Researcher: The target is ferrous iron transport protein A from Euryarchaeota: MFPLAFVGEGKRVILKYFAGGHGIFRKLVDMGLNPGSEIFVVRNQMAGPLIISVKGGQIALGRGIAMKIYVEVKE

The starting binder is a nanobody: QVQLVESGGGSVQAGGSLRLSCAASGSTSSIYTMGWFRQAPGKEREGVAALLRSSGFTYYADSVKGRFTVSLDNAKNTVYLQMNSLKPEDTALYYCAASPDDIVDLRTEENYDYWGQGTQVTVSA

The two are predicted to dock like this:
């Protein structure tokens, strides 16, 4: 497992857990970011926000939040 | 607490322009995302545009991309929505929204903790 912030563009990963507070976790769940959710990294230039694709849309995440989302590579 | 007050709405002819303002007050230093939503009669509220304050990144719904511009004046704690080339389908109640979290998702309102009361934009053919 490693932070989503370090996942390269074009990779698919599975969300395993969130290391942050419960308030922001609830928001992420409401956006479709649950443990077991598939995440596709659309854009990550290792500076600025990440752009990810989850069921039904794209989300921009600040790097601080992406550092707290732990994932495993799907392939 | 954060309070948001929209202004700048009105009636224009198709092809015209309007600039909406959203003045934020209160504990604004904790706000990292500001955005605009709109609700047309009989429709669900939808995301229009948003700005991530930390990076200056801006995001737009496909229906407004190239016509609308969101910007921020940090000194005034005010976000703007410049709306150009307005169409009748842009007619809606426009809401300003803000979040303490550095996240944009135009599909949903769930990130936004603070909301204005809305300002009406009417575009006649």
């Amino acid at each position: 497992m490693f932070p989503l912030a370090f996942v390269g563009e074009g990779k698919r990963v599975i969300l395993k857990y969130f290391a942050g507070g419960h308030g922001i976790f609830r928001k992420l769940v409401d956006m479709g970011l649950n443990p077991g959710s598939e995440i596709f990294v659309v854009r990550n230039q290792m500076a600025g926000p990440l752009i990810i694709s989850v069921k039904g849309g794209q989300i921009a995440l600040g790097r601080g939040i992406a550092m707290k989302i732990y994932v495993e590579v799907k392939e | 607490q954060v309070q948001l007050v929209e202004s700048g709405g009105g009636s224009v002819q198709a092809g015209g322009s309007l600039r909406l303002s959203c003045a934020a007050s209160g504990s604004t230093s904790s706000i990292y995302t500001m955005g605009w939503f709109r609700q047309a009669p009989g429709k669900e509220r939808e995301g229009v545009a948003a700005l991530l304050r930390s990076s200056g990144f801006t995001y737009y719904a496909d229906s407004v991309k190239g016509r609308f511009t969101v910007s921020l004046d940090n000194a005034k704690n005010t976000v703007y929505l410049q709306m150009n080339s307005l169409k009748p389908e842009d007619t809606a109640l426009y809401y300003c929204a803000a979040s303490p979290d550095d996240i944009v998702d135009l599909r949903t309102e769930e990130n936004y903790d603070y909301w204005g009361q809305g300002t009406q934009v009417t575009v006649s053919a």

Where does it sit?

Modeller: All structures and outcomes here are computed rather than measured, and numbering is sequential along each chain, with no antibody scheme. The nanobody's CDR3 lies against target helix residues Ile24, Lys27, Met31 and Ile65 and the stretch from Gly56 to Gly62. CDR2 touches target Pro49.

Researcher: The starting binder is our reference. What about Val104Leu, Arg107Lys, Glu110Gly and Asn111Asp together?

Modeller: Val104 makes a backbone hydrogen bond with target Ala60, and Arg107 bonds to the backbone of Met31 and Lys55. Glu110 lies near the target's like-charged Asp30, and Asn111 bonds to Lys27. Predicted affinity decreases sharply. No reliable pose emerges, and no single substitution can be blamed.

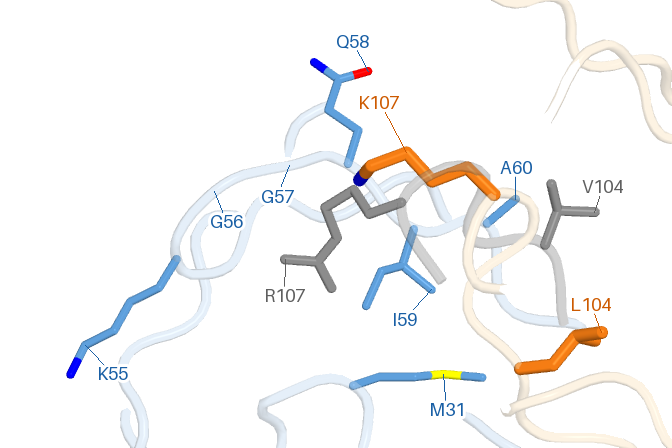
Arg107Lys and Val104Leu overlaid on the reference pose near target Met31, Lys55 and Ala60, with old side chains gray, new ones orange and target residues blue. Each close-up shows one of several predicted models, with close polar atoms joined by dashes; only those that persist from model to model count as bonds in the text.

Researcher: And Tyr59Leu, Ile103Phe, Arg107Lys and Asn111Phe?

Modeller: Tyr59 has no lasting contact, while Ile103 nestles among target Ile24, Met31, Leu61 and Ile65. Arg107 and Asn111 make the bonds just described. The set is computed to be very unfavorable, and its placement is uncertain. A ring at 103 may crowd that hydrophobic patch, though the other substitutions could be responsible.

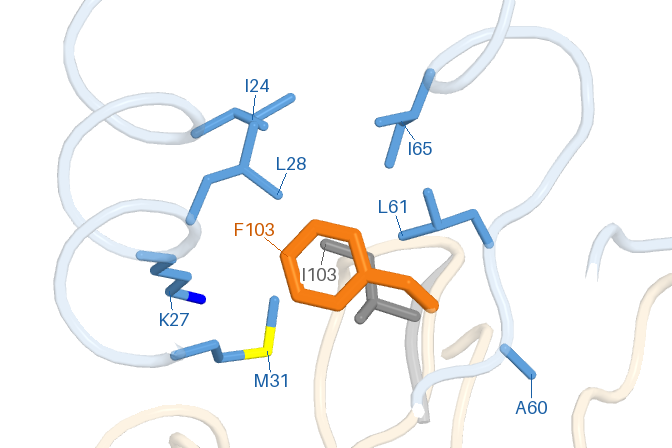
Ile103Phe among target Ile24, Met31, Leu61 and Ile65.

Researcher: What about Asp101Phe, Ile103Tyr, Val104Trp and Arg107Ser?

Modeller: Asp101 touches target Ile24 and forms a salt bridge with Lys27, beside the Ile103, Val104 and Arg107 contacts. This design is expected to be a much weaker binder, with no dependable pose. Losing both charges while adding three rings plausibly disrupts the loop's fit.

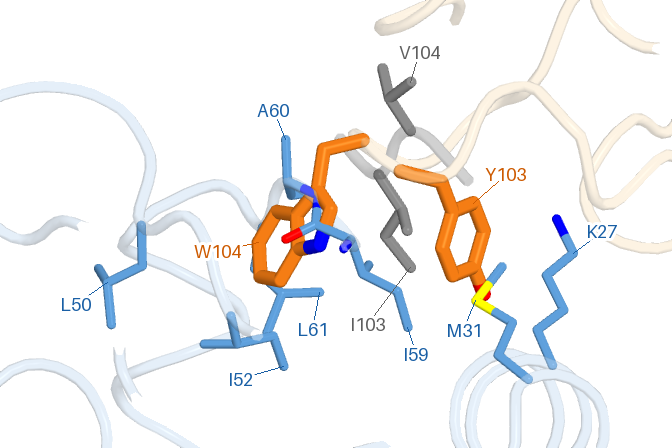
Ile103Tyr and Val104Trp overlaid on the reference pose near target Met31, Ala60 and Leu61.

Researcher: Asp105Asn alone?

Modeller: Asp105 rests against target Met31 and Ile59. The substitution is predicted to be harmless, with no clear gain. Asn only grazes that surface, and other contacts rearrange, so the charge seems dispensable. The reference stays.

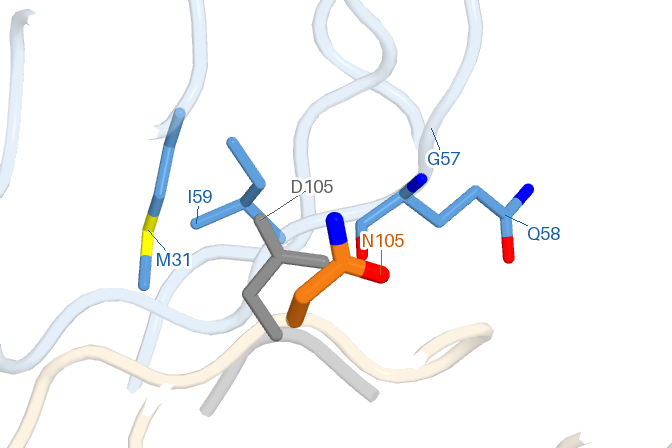
Asp105Asn beside target Met31, Gly57, Gln58 and Ile59.

Researcher: Suppose Tyr32Phe, Asp102Glu, Asp105Asn and Asn111Asp come together.

Modeller: Tyr32, in CDR1, has no persistent contact, and Asp102 pairs with target Gly62 through the backbone. Asp105 touches Met31 and Ile59 of the target, and Asn111 its Lys27 and Met31. Predicted affinity increases, making this the new reference. The pose shifts, and Phe32 settles against target Pro49, Ala60 and Gly62. Glu102 keeps the backbone bond, Asn105 touches Ile59, and Asp111 only brushes Met31. Dropping the hydroxyl may suit the ring to that nonpolar surface, but the credit belongs to the whole set.

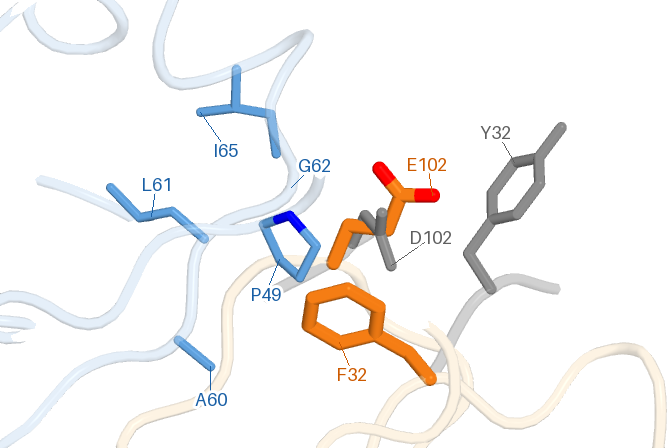
Asp102Glu and Tyr32Phe near target Pro49, Ala60 and Gly62.

Researcher: How does Ser54Asn fare?

Modeller: Ser54 lightly touches target Pro49. The substitution is predicted to be harmful. Asn finds no regular partner, though losing so faint a contact hardly explains the result.

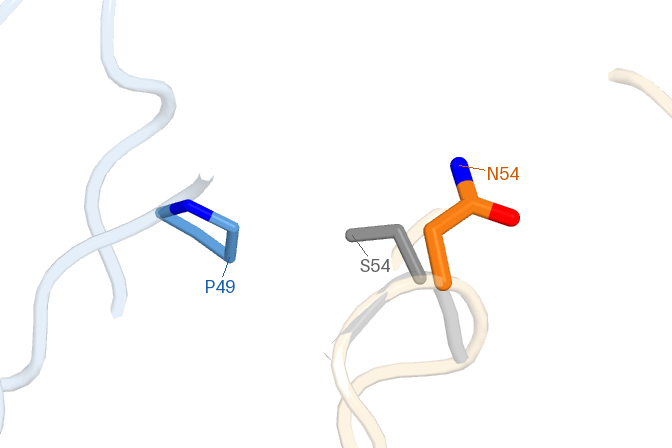
Ser54Asn near target Pro49.

Researcher: And Phe32Asn?

Modeller: Phe32 covers target Pro49, Ala60 and Gly62. Predicted affinity decreases steeply. Asn loses those contacts, and binder Ser55 also leaves Pro49. A small polar group probably cannot replace the ring's broad nonpolar face.

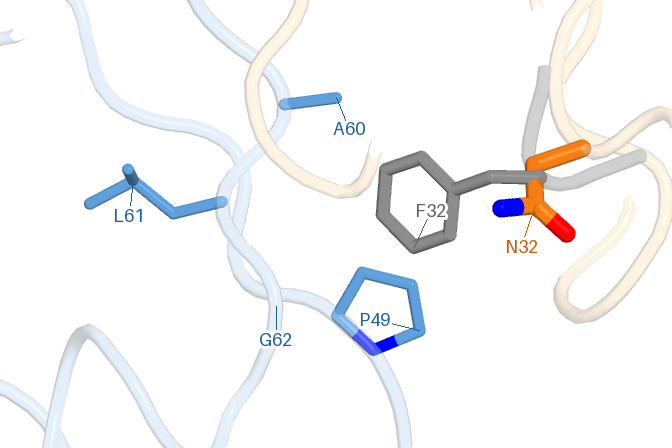
Phe32Asn facing target Pro49, Ala60, Leu61 and Gly62.

Researcher: What about its neighbor, with Thr33Val?

Modeller: Thr33 just grazes target Ala60. The substitution is computed to be favorable and joins the reference. Val has no consistent target contact, so the interface doesn't explain the gain. Replacing a hydroxyl with a methyl might improve packing within the nanobody.

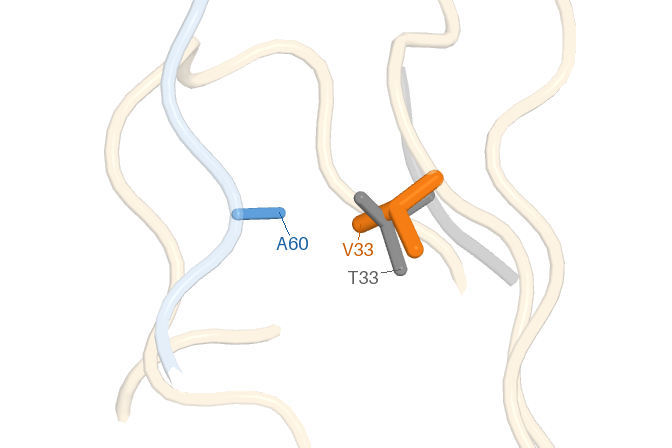
Thr33Val near target Ala60.

Researcher: What does Phe32Lys do?

Modeller: In this reference, Phe32 touches target Leu61 as well as Pro49, Ala60 and Gly62. The design is expected to be a far weaker binder. Lys holds none of these contacts, and several CDR2 contacts go too. A flexible, charged chain likely suits this patch poorly.

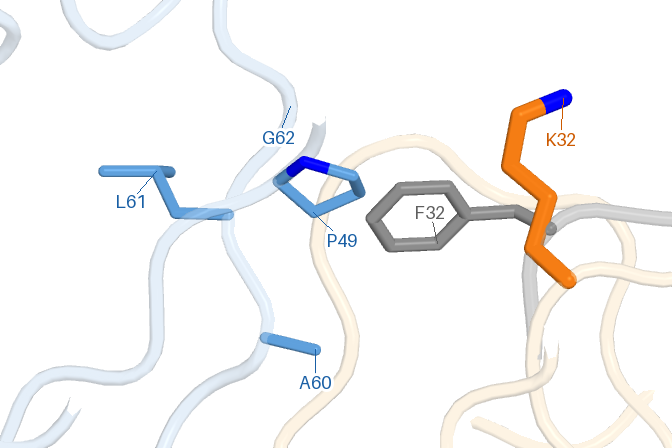
Phe32Lys facing target Pro49, Ala60, Leu61 and Gly62.

Researcher: And Phe57Asp, in CDR2?

Modeller: Phe57 lies against target Arg43, Asn44, Gln45 and Ile51. This is predicted to be helpful, and the design becomes the reference. Asp stays against Arg43 and hydrogen bonds to Gln45, while binder Ser55 gains a backbone bond to Gln45. This polar, positively charged edge seems to prefer a small acidic partner.

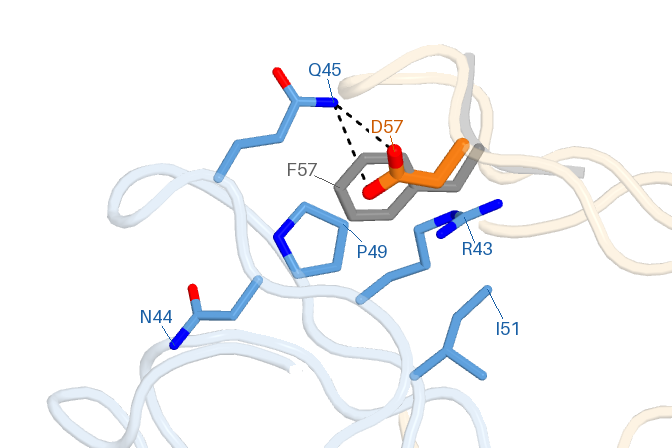
Phe57Asp beside target Arg43, Asn44, Gln45 and Ile51.

Researcher: What happens with Asp57Arg?

Modeller: Asp57 has those contacts with target Arg43 and Gln45. Reversing the charge is computed to be strongly unfavorable. Arg still bonds to Gln45, but it puts a positive charge next to Arg43, and binder Ser55 loses its bond. Repulsion is the likely cause.

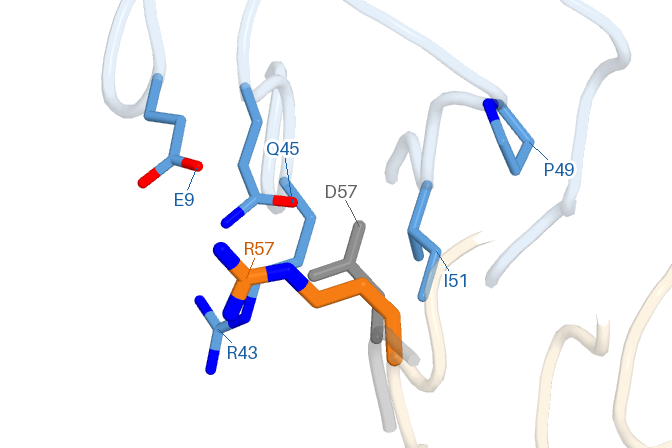
Asp57Arg beside target Arg43 and Gln45.

Researcher: Val104Tyr by itself?

Modeller: Val104 pairs with target Ala60 through the backbone. Predicted affinity decreases greatly, and the model finds no trustworthy pose. The ring may be too bulky to let the backbones meet.

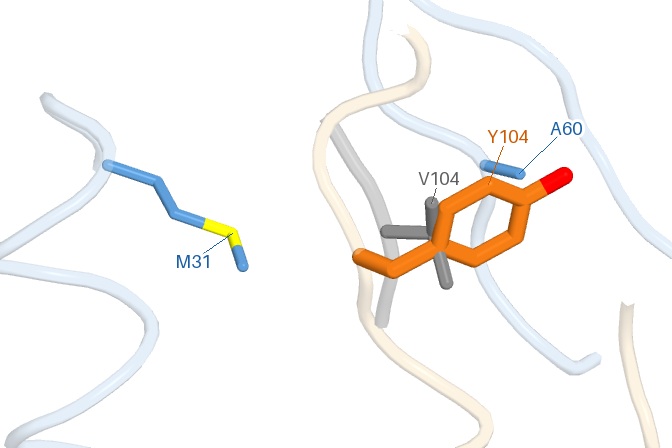
Val104Tyr near target Met31 and Ala60.

Researcher: And Val104Leu?

Modeller: The same backbone bond to target Ala60 is involved. This design is expected to be a weaker binder, though the loss is smaller than with Tyr. The bond survives, so contacts don't explain the drop. Valine's compact, beta-branched shape may better support an extended backbone.

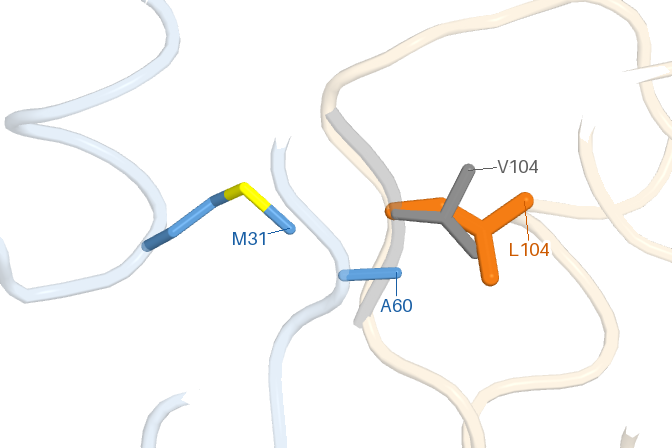
Val104Leu near target Met31 and Ala60.

Researcher: How about Phe32Leu?

Modeller: Phe32 spans target Pro49 and Ala60 through Gly62. The substitution is predicted to be very harmful, leaving no well-defined pose. Since Asn, Lys and Leu all fall short, the flat ring probably matters beyond hydrophobicity alone.

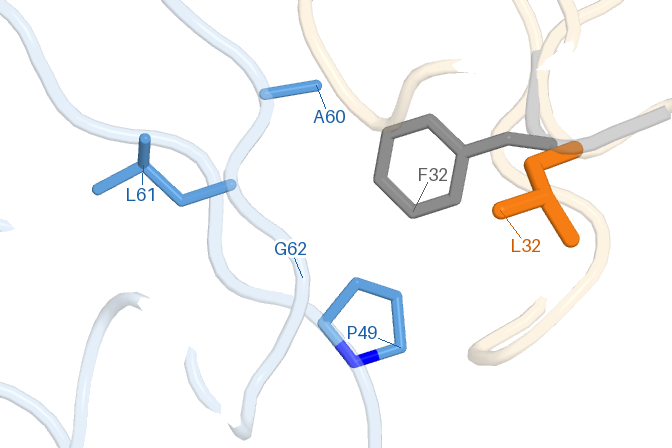
Phe32Leu overlaid on the reference pose near target Pro49, Ala60, Leu61 and Gly62.

Researcher: And Asp111Glu?

Modeller: Asp111 makes only glancing contact with target Met31. Predicted affinity decreases markedly, and the pose becomes unreliable. That faint contact cannot account for such a large effect from one extra methylene.

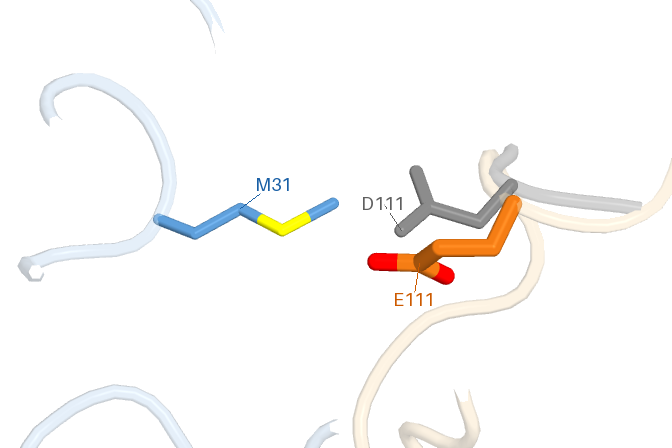
Asp111Glu overlaid on the reference pose near target Met31.

Researcher: What of Ser54Thr, Asp57Pro, Thr58Gln and Tyr59Ala together?

Modeller: Ser54 grazes target Pro49, and Thr58 grazes Arg43 and Ile51. Asp57 engages target Arg43 and Gln45, while Tyr59 leans on Gln58. The combination is computed to be highly unfavorable. Pro57 touches Arg43 and Ile51, but both hydrogen bonds to Gln45 vanish, and Ala59 scarcely reaches the target. These losses probably contribute, though none is isolated.

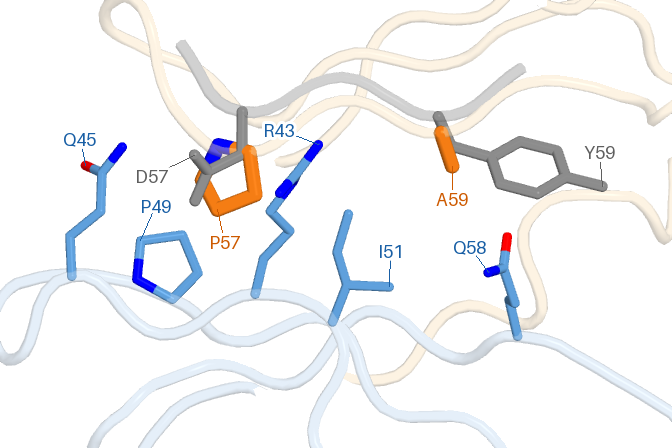
Asp57Pro and Tyr59Ala near target Arg43, Gln45, Ile51 and Gln58.

Researcher: And Asp57Phe, Asp101Phe, Asn105Asp and Asp111Asn?

Modeller: Asp57 bonds to target Gln45, Asp101 pairs with Lys27, Asn105 bonds to the Gly56 backbone, and Asp111 brushes Met31. A much weaker binder is expected. Phe57 touches target Arg43 and Ile51, and Phe101 touches Ile24 and Lys27, but the salt bridge and those hydrogen bonds disappear. The added nonpolar contact apparently cannot make up for them.

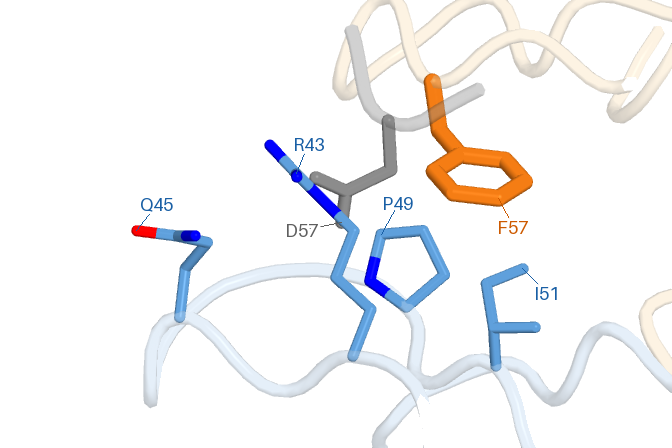
Asp57Phe beside target Arg43, Gln45 and Ile51.

Researcher: What about Leu106Phe?

Modeller: Leu106 sits on target Ile51, Gln58 and Ala60, with a backbone bond to Gln58. Predicted affinity is essentially unchanged, so the reference keeps Leu. Phe preserves all these contacts, suggesting room for either hydrophobic shape.

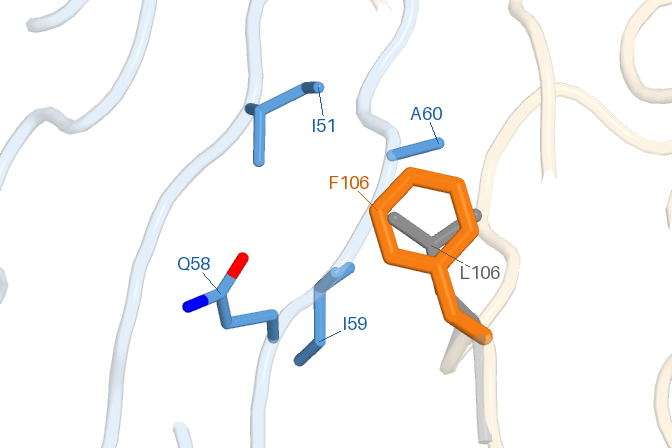
Leu106Phe against target Ile51, Gln58 and Ala60.

Researcher: And Asp101Ile, Glu102Gly, Val104Ile and Asn105Thr?

Modeller: These positions bond to target Lys27, Gly62, Ala60 and Gly56, respectively. The set is predicted to be severely harmful, and no convincing pose remains. Removing the salt bridge and loosening the loop with glycine could both contribute.

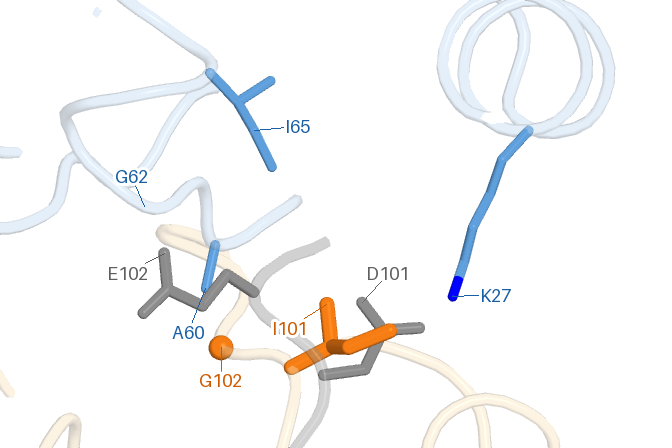
Asp101Ile and Glu102Gly overlaid on the reference pose near target Lys27 and Gly62.

Researcher: Which design is best overall?

Modeller: The one carrying Tyr32Phe, Thr33Val, Phe57Asp, Asp102Glu, Asp105Asn and Asn111Asp. It is expected to be a far stronger binder than the start, and its interface is predicted with confidence.

Its sequence is: QVQLVESGGGSVQAGGSLRLSCAASGSTSSIFVMGWFRQAPGKEREGVAALLRSSGDTYYADSVKGRFTVSLDNAKNTVYLQMNSLKPEDTALYYCAASPDEIVNLRTEEDYDYWGQGTQVTVSA

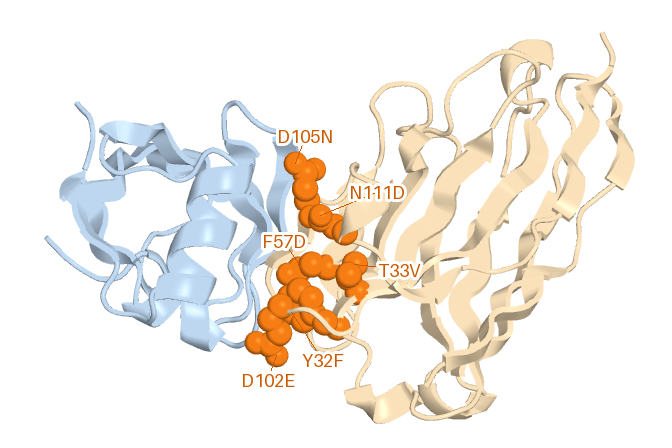
The whole final complex, with the target pale blue, the binder pale orange and side chains that differ from the start as orange spheres.

Researcher: So what does this target want from a binder?

Modeller: The predictions favor a CDR3 that pairs its backbone with the target's, using binder positions 102, 104 and 106 against Gly62, Ala60 and Gln58. Val is preferred at 104, while 106 accepts Leu or Phe. Ile103 fills the patch around target Leu28, Met31, Leu61 and Ile65, and Asp101 pairs with Lys27, although neither is changed alone.

Outside CDR3, they favor Phe at 32 over target Pro49 and Ala60, and Asp at 57 beside Arg43 and Gln45. They also prefer Val33, Ser54 and Asp111, for reasons the contacts leave unclear. They disfavor Asn, Lys or Leu at 32, a positive charge at 57, larger side chains at 104, and Glu at 111.